Interviewer: A single tyrosine, out on a loop, is the only aromatic residue in this site on the acetolactate synthase small subunit from Lactobacillales.

The target sequence is: MLRLIQTKVVNKPGVLNRITQVILKPQYNIDTLTLTGTEDYDVSMITVGISFQNLAEAELLTKQLEKQVDVISATDITEKRFGKY

The starting nanobody is: QVQLQESGGGLVQAGGSLRLSCAASGRIYPNMVMGWYRQAPGKEREFVATILTELLKKYADSVKGRFTISRDNAKNTVYLQMNSLKPEDTAVYYCAASVDSIITRSSVTMRNVYWGQGTQVTVSS

How do they meet?

Designer: The binder's CDR1 lies against that tyrosine, target Y41, and the loop around N11. CDR2 covers the target helix carrying L16 and T20, and CDR3 pairs with the target strand from L33 to G37. Numbering is sequential along each chain, with no antibody scheme. Every structure and binding effect here is computed rather than measured. Each variant is compared with the baseline, the best design so far.

Interviewer: What happens to binding with M to L at position 32, where methionine grazes target L35?

Designer: It likely stays put. Leucine finds no lasting contact, while binder N31 settles against target L35. The methionine probably contributes little.

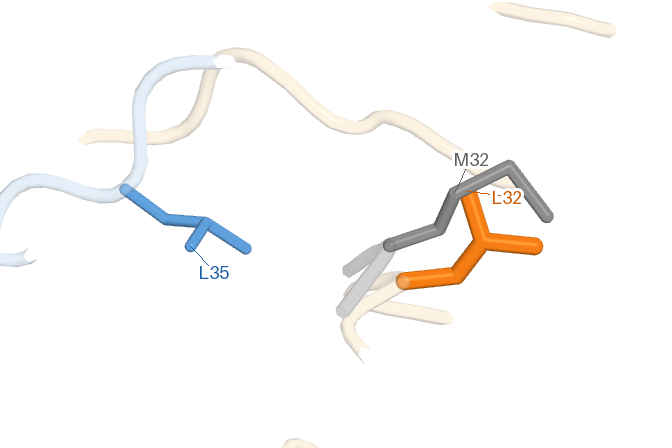
M to L at position 32 near target L35, with the old side chain gray, the new one orange and target residues blue. Only one of the repeated predictions is pictured each time, with dashes for its possible hydrogen bonds; the description keeps to bonds found in a majority of the models.

Interviewer: Take P to N at 30, I to N at 102 and T to S at 104. The proline rests on target N11, K12 and P13, the isoleucine skims L33 and T34, and the threonine skims D31 and T32. What's the binding verdict?

Designer: Indifferent: no real change is predicted. Binder N30 adds hydrogen bonds with target N11, N102 bonds to target T34, and S104 stays marginal. Extra hydrogen bonds may only repay the cost of displacing water.

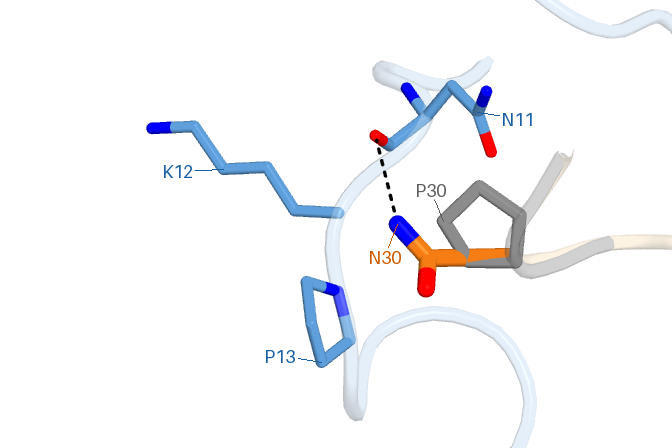
P to N at position 30, beside target N11, K12 and P13.

Interviewer: Binder R27 lies against target Y41 and hydrogen-bonds to it. Does R to S at 27 favor or disfavor binding?

Designer: It is predicted to do neither. Serine loses the contact, and binder D100 gains a bond to the target's G37 backbone. The arginine seems dispensable, but the starting design remains the baseline.

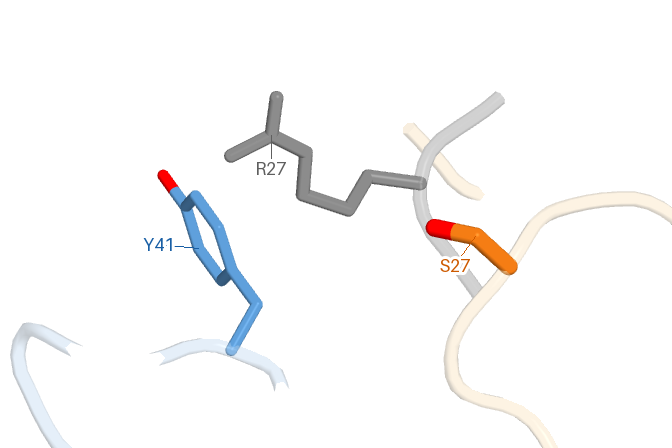
R to S at position 27, beside target Y41.

Interviewer: What happens with I to T at 102 alone, replacing that light touch on target L33 and T34?

Designer: Binding likely goes up, and the swap is kept. Threonine hydrogen-bonds to target T34. Asparagine does too in the three-swap variant, so threonine's advantage may be its branched, strand-friendly shape.

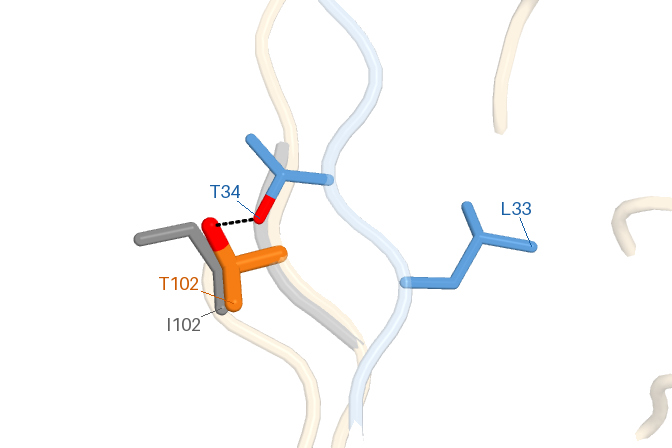
I to T at position 102, beside target L33 and T34.

Interviewer: Next door, binder S101 pairs backbone to backbone with target L35. What's the verdict on S to D at 101?

Designer: Unfavorable: much weaker predicted binding. The binder cannot be placed reliably, so there are no contacts to read. Aspartate suits strands poorly, and its charge may be unwelcome beside a leucine.

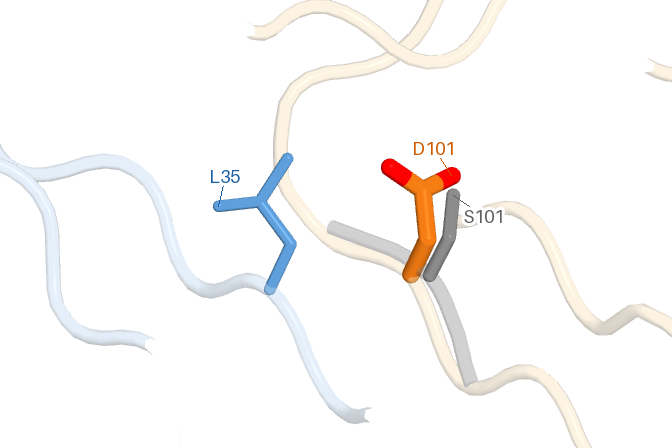
S to D at position 101, beside target L35.

Interviewer: Comment on N to R at 31, S to D at 101 and R to P at 111 together. The asparagine bonds to target N11 and touches L16, the serine pairs with L35, and the arginine brushes T34.

Designer: They strongly disfavor modelled binding, again leaving no trustworthy arrangement. The aspartate does that alone, so the other swaps cannot be judged.

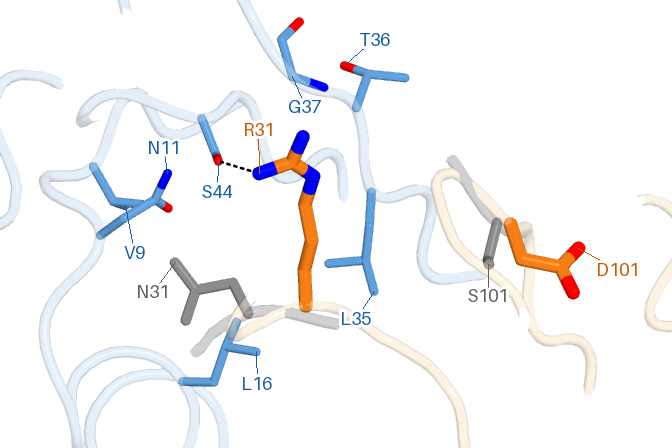
N to R at 31 and S to D at 101, among target residues including N11, L16 and L35.

Interviewer: What happens with S to V at 101, at that same backbone pairing?

Designer: Binding likely goes up, and valine joins the baseline. The bond to target L35 persists. Binder S101's replacement is branched close to the backbone, which plausibly steadies the strand. Elsewhere, binder T53 gains contact with target N17 and a bond to T20, while binder L52, L56 and I103 lose some packing.

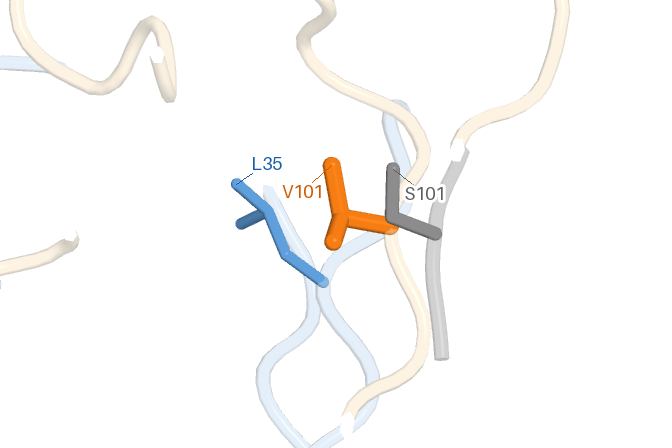
S to V at position 101, beside target L35.

Interviewer: In CDR2, L56 lightly touches target T20, I30 and L33. What's the verdict on L to D at 56?

Designer: Unfavorable: far weaker binding is expected. Aspartate holds no stable contact. Binder T53 lets go of target T20 and binder L55 of target Q21, despite gains at binder L52 and V99. A charge beside this largely greasy patch probably unsettles the loop.

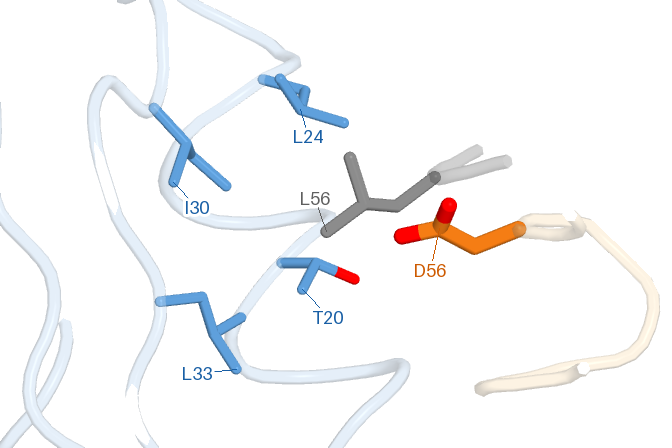
L to D at position 56, near target T20, L24, I30 and L33.

Interviewer: Does V to A at 101, opposite target L35, favor or disfavor binding?

Designer: It disfavors predicted binding, so valine stays. The backbone bond survives and some contacts return elsewhere, so contacts don't explain the drop. Strand preference could: valine's exceeds that of alanine, serine and aspartate.

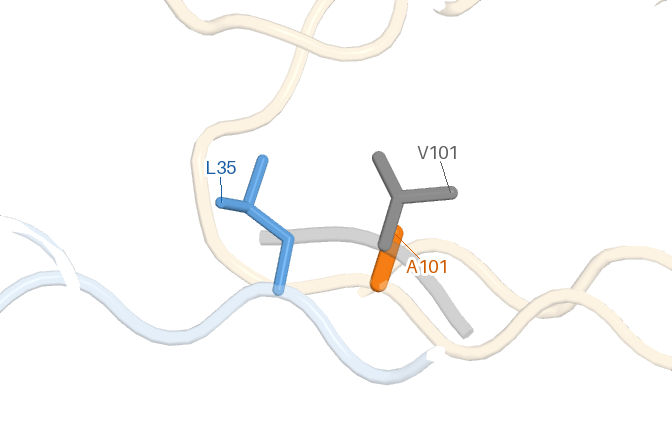
V to A at position 101, beside target L35.

Interviewer: In this baseline, binder Y29 has no lasting partner. What happens with Y to N at 29?

Designer: Binding likely goes up, and the swap carries forward. Asparagine rests against target N11, suggesting that a smaller polar side chain fits this loop better.

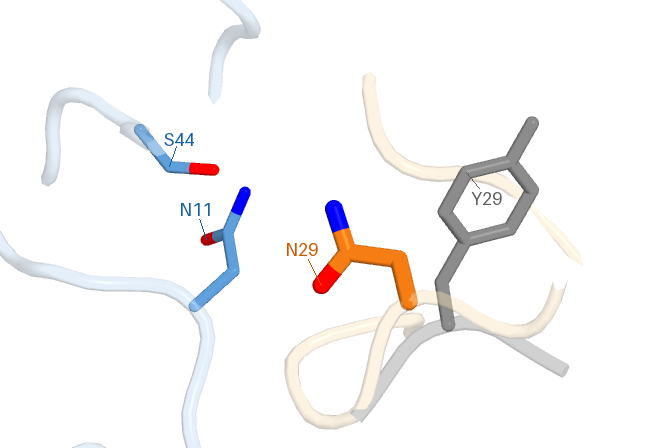
Y to N at position 29, near target N11 and S44.

Interviewer: What's the verdict on S to T at 98, where serine just reaches target L35?

Designer: Indifferent: no real change is computed. Threonine remains just as peripheral, which may be why, though binder V99 gains a backbone bond to target G37 and binder V101 meets target L35.

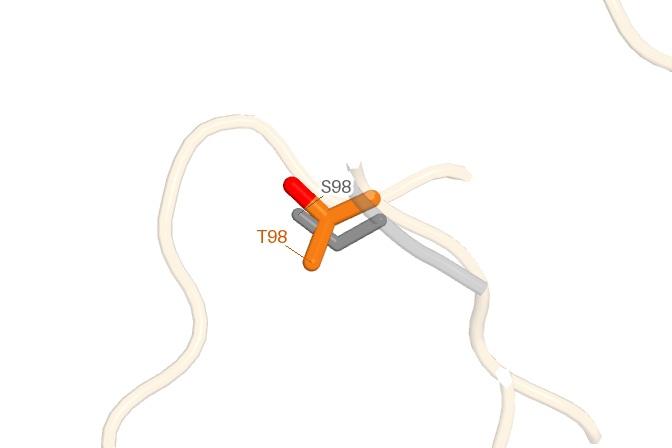
S to T at binder position 98.

Interviewer: Comment on V to A at 99, where valine skims target L35, T36 and G37.

Designer: It is expected neither to help nor to hurt. Alanine keeps those faint contacts, and binder I103 regains packing with target L33. Valine's bulk seems unimportant here.

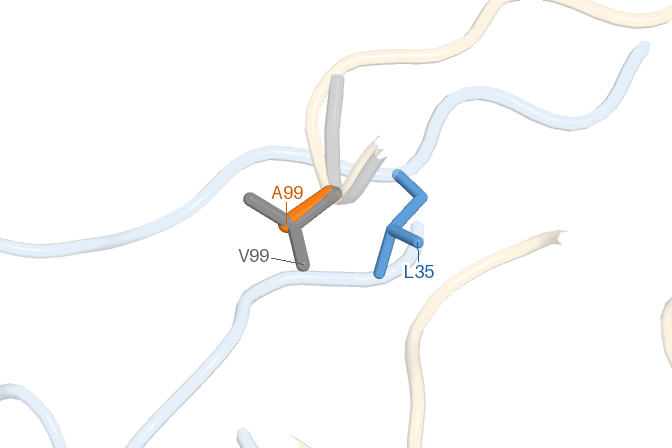
V to A at position 99, near target L35.

Interviewer: What happens with N to V at 29, V to T at 33 and S to G at 98? The asparagine lies on target N11, and the other two graze L35.

Designer: Binding likely goes down sharply. Binder V29 shifts to target Y41, T33 still grazes target L35, and G98 loses touch. Some contacts appear elsewhere, but CDR2 loses packing on target L33 and its bond to T20. Glycine may loosen CDR3, though no single swap can be blamed.

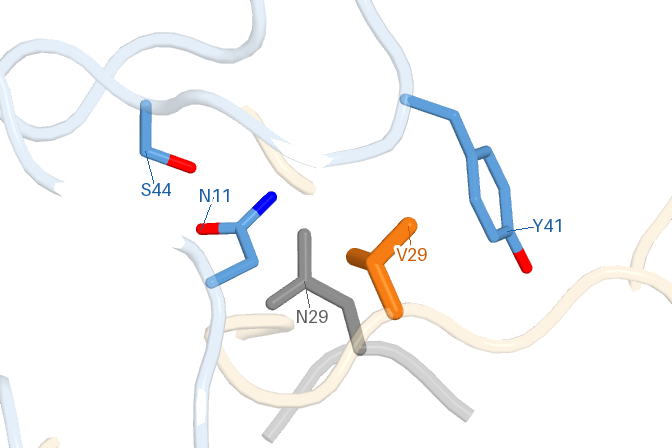
N to V at position 29, near target N11, Y41 and S44.

Interviewer: What's the verdict on N to H at 29, again replacing the partner of target N11?

Designer: Indifferent: predicted binding holds level, so asparagine stays. Histidine keeps the contact and adds a hydrogen bond to it. Either polar residue appears to serve.

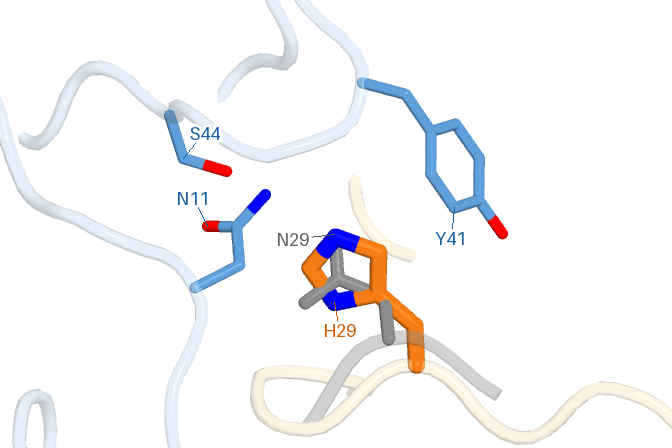
N to H at position 29, near target N11, Y41 and S44.

Interviewer: Binder L52 sits against target L33. Does L to F at 52 favor or disfavor binding?

Designer: Neither, by prediction, and the baseline stands. The ring reaches target L16, L33 and L35, and binder V99 bonds to target G37. The contacts don't explain why broader coverage brings no gain.

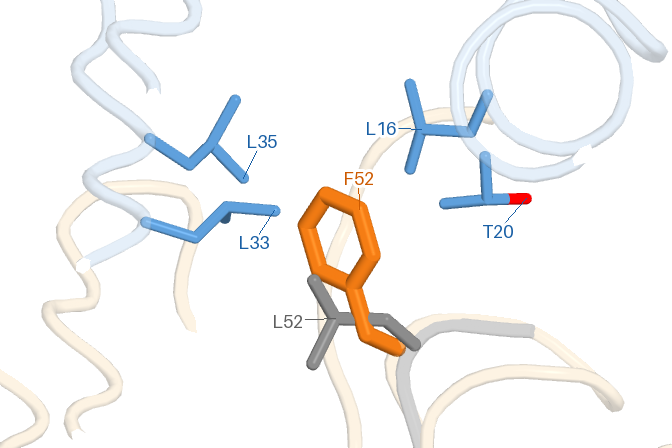
L to F at position 52, among target L16, T20, L33 and L35.

Interviewer: What happens when L to F at 52 comes with T to S at 53 and L to D at 55? The first leucine touches target L33, the threonine lies on L16, N17 and T20 and bonds to T20, and the second leucine touches Q21.

Designer: Binding likely goes up, and all three are kept. The ring now also reaches target T20 and I46. Serine preserves threonine's contacts, and aspartate only skims the helix. Binder N31 gains a bond to the target's V10 backbone, and binder E54's backbone bonds to target N17. The smaller serine may let the ring settle deeper, but the credit belongs to the combination.

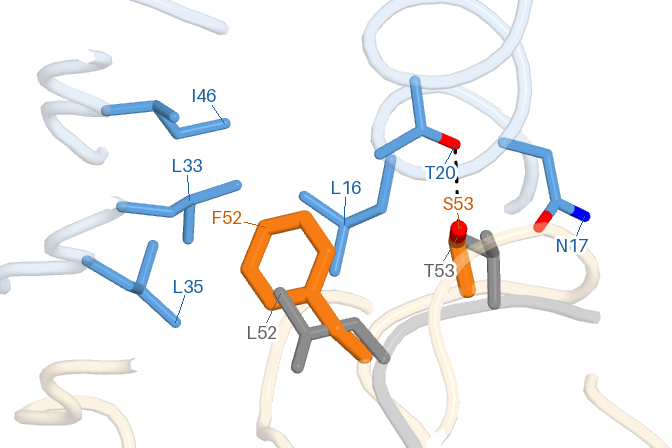
T to S at 53 and L to F at 52, among target L16, N17, T20, L33, L35 and I46.

Interviewer: Binder V99 now shares a backbone bond with target G37. What's the verdict on V to P at 99?

Designer: Indifferent: no real change is expected, and valine stays. Proline, lacking an amide hydrogen, loses that bond, and binder F52 slips off target L35. Binder D100 bonds to the G37 backbone instead, perhaps compensating.

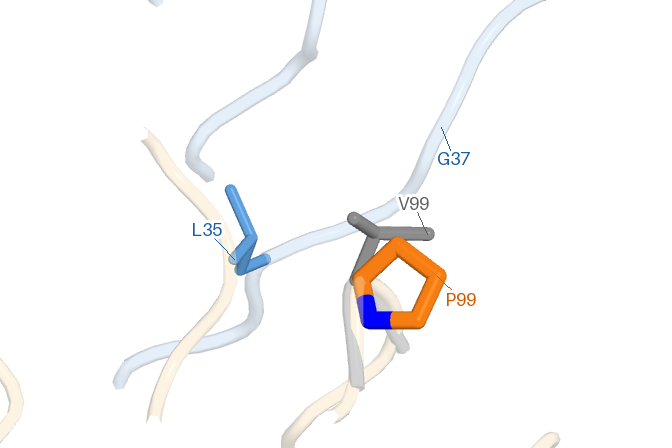
V to P at position 99, near target L35 and G37.

Interviewer: Which design comes out best overall?

Designer: The one carrying N29, F52, S53, D55, V101 and T102. Its predicted binding is far better than the start's, and its interface is modelled with confidence.

Its sequence is: QVQLQESGGGLVQAGGSLRLSCAASGRINPNMVMGWYRQAPGKEREFVATIFSEDLKKYADSVKGRFTISRDNAKNTVYLQMNSLKPEDTAVYYCAASVDVTITRSSVTMRNVYWGQGTQVTVSS

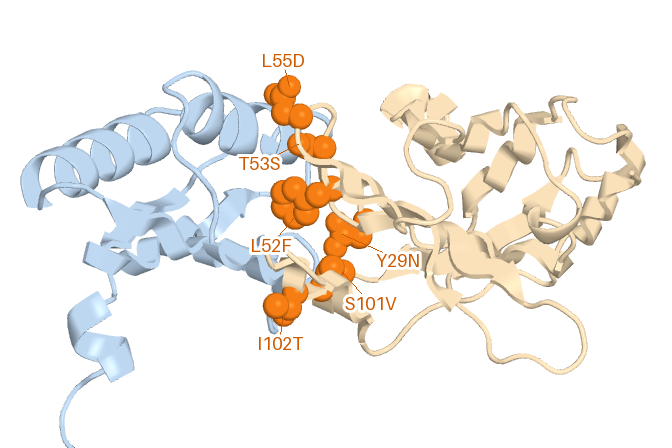
The whole final complex, with the target pale blue, the binder pale orange and side chains that differ from the start as orange spheres.

Interviewer: So what does this target want from a binder?

Designer: The predictions favor a CDR3 strand whose backbone at 99, 101 and 103 pairs with target G37, L35 and L33. Branched side chains suit its middle: valine at 101, and threonine at 102 bonding to target T34. Binder R105 adds a salt bridge to target D31, though no variant tests it.

In CDR2, they favor phenylalanine at 52 between the target's helix and strand, when accompanied by serine at 53 and aspartate at 55. In CDR1, they favor asparagine or histidine at 29 against target N11, with binder P30 and N31 holding the same loop. Binder positions 27, 32 and 99 appear more forgiving.

They argue against aspartate at 56 or 101, alanine in place of valine at 101, and the combination of valine at 29, threonine at 33 and glycine at 98.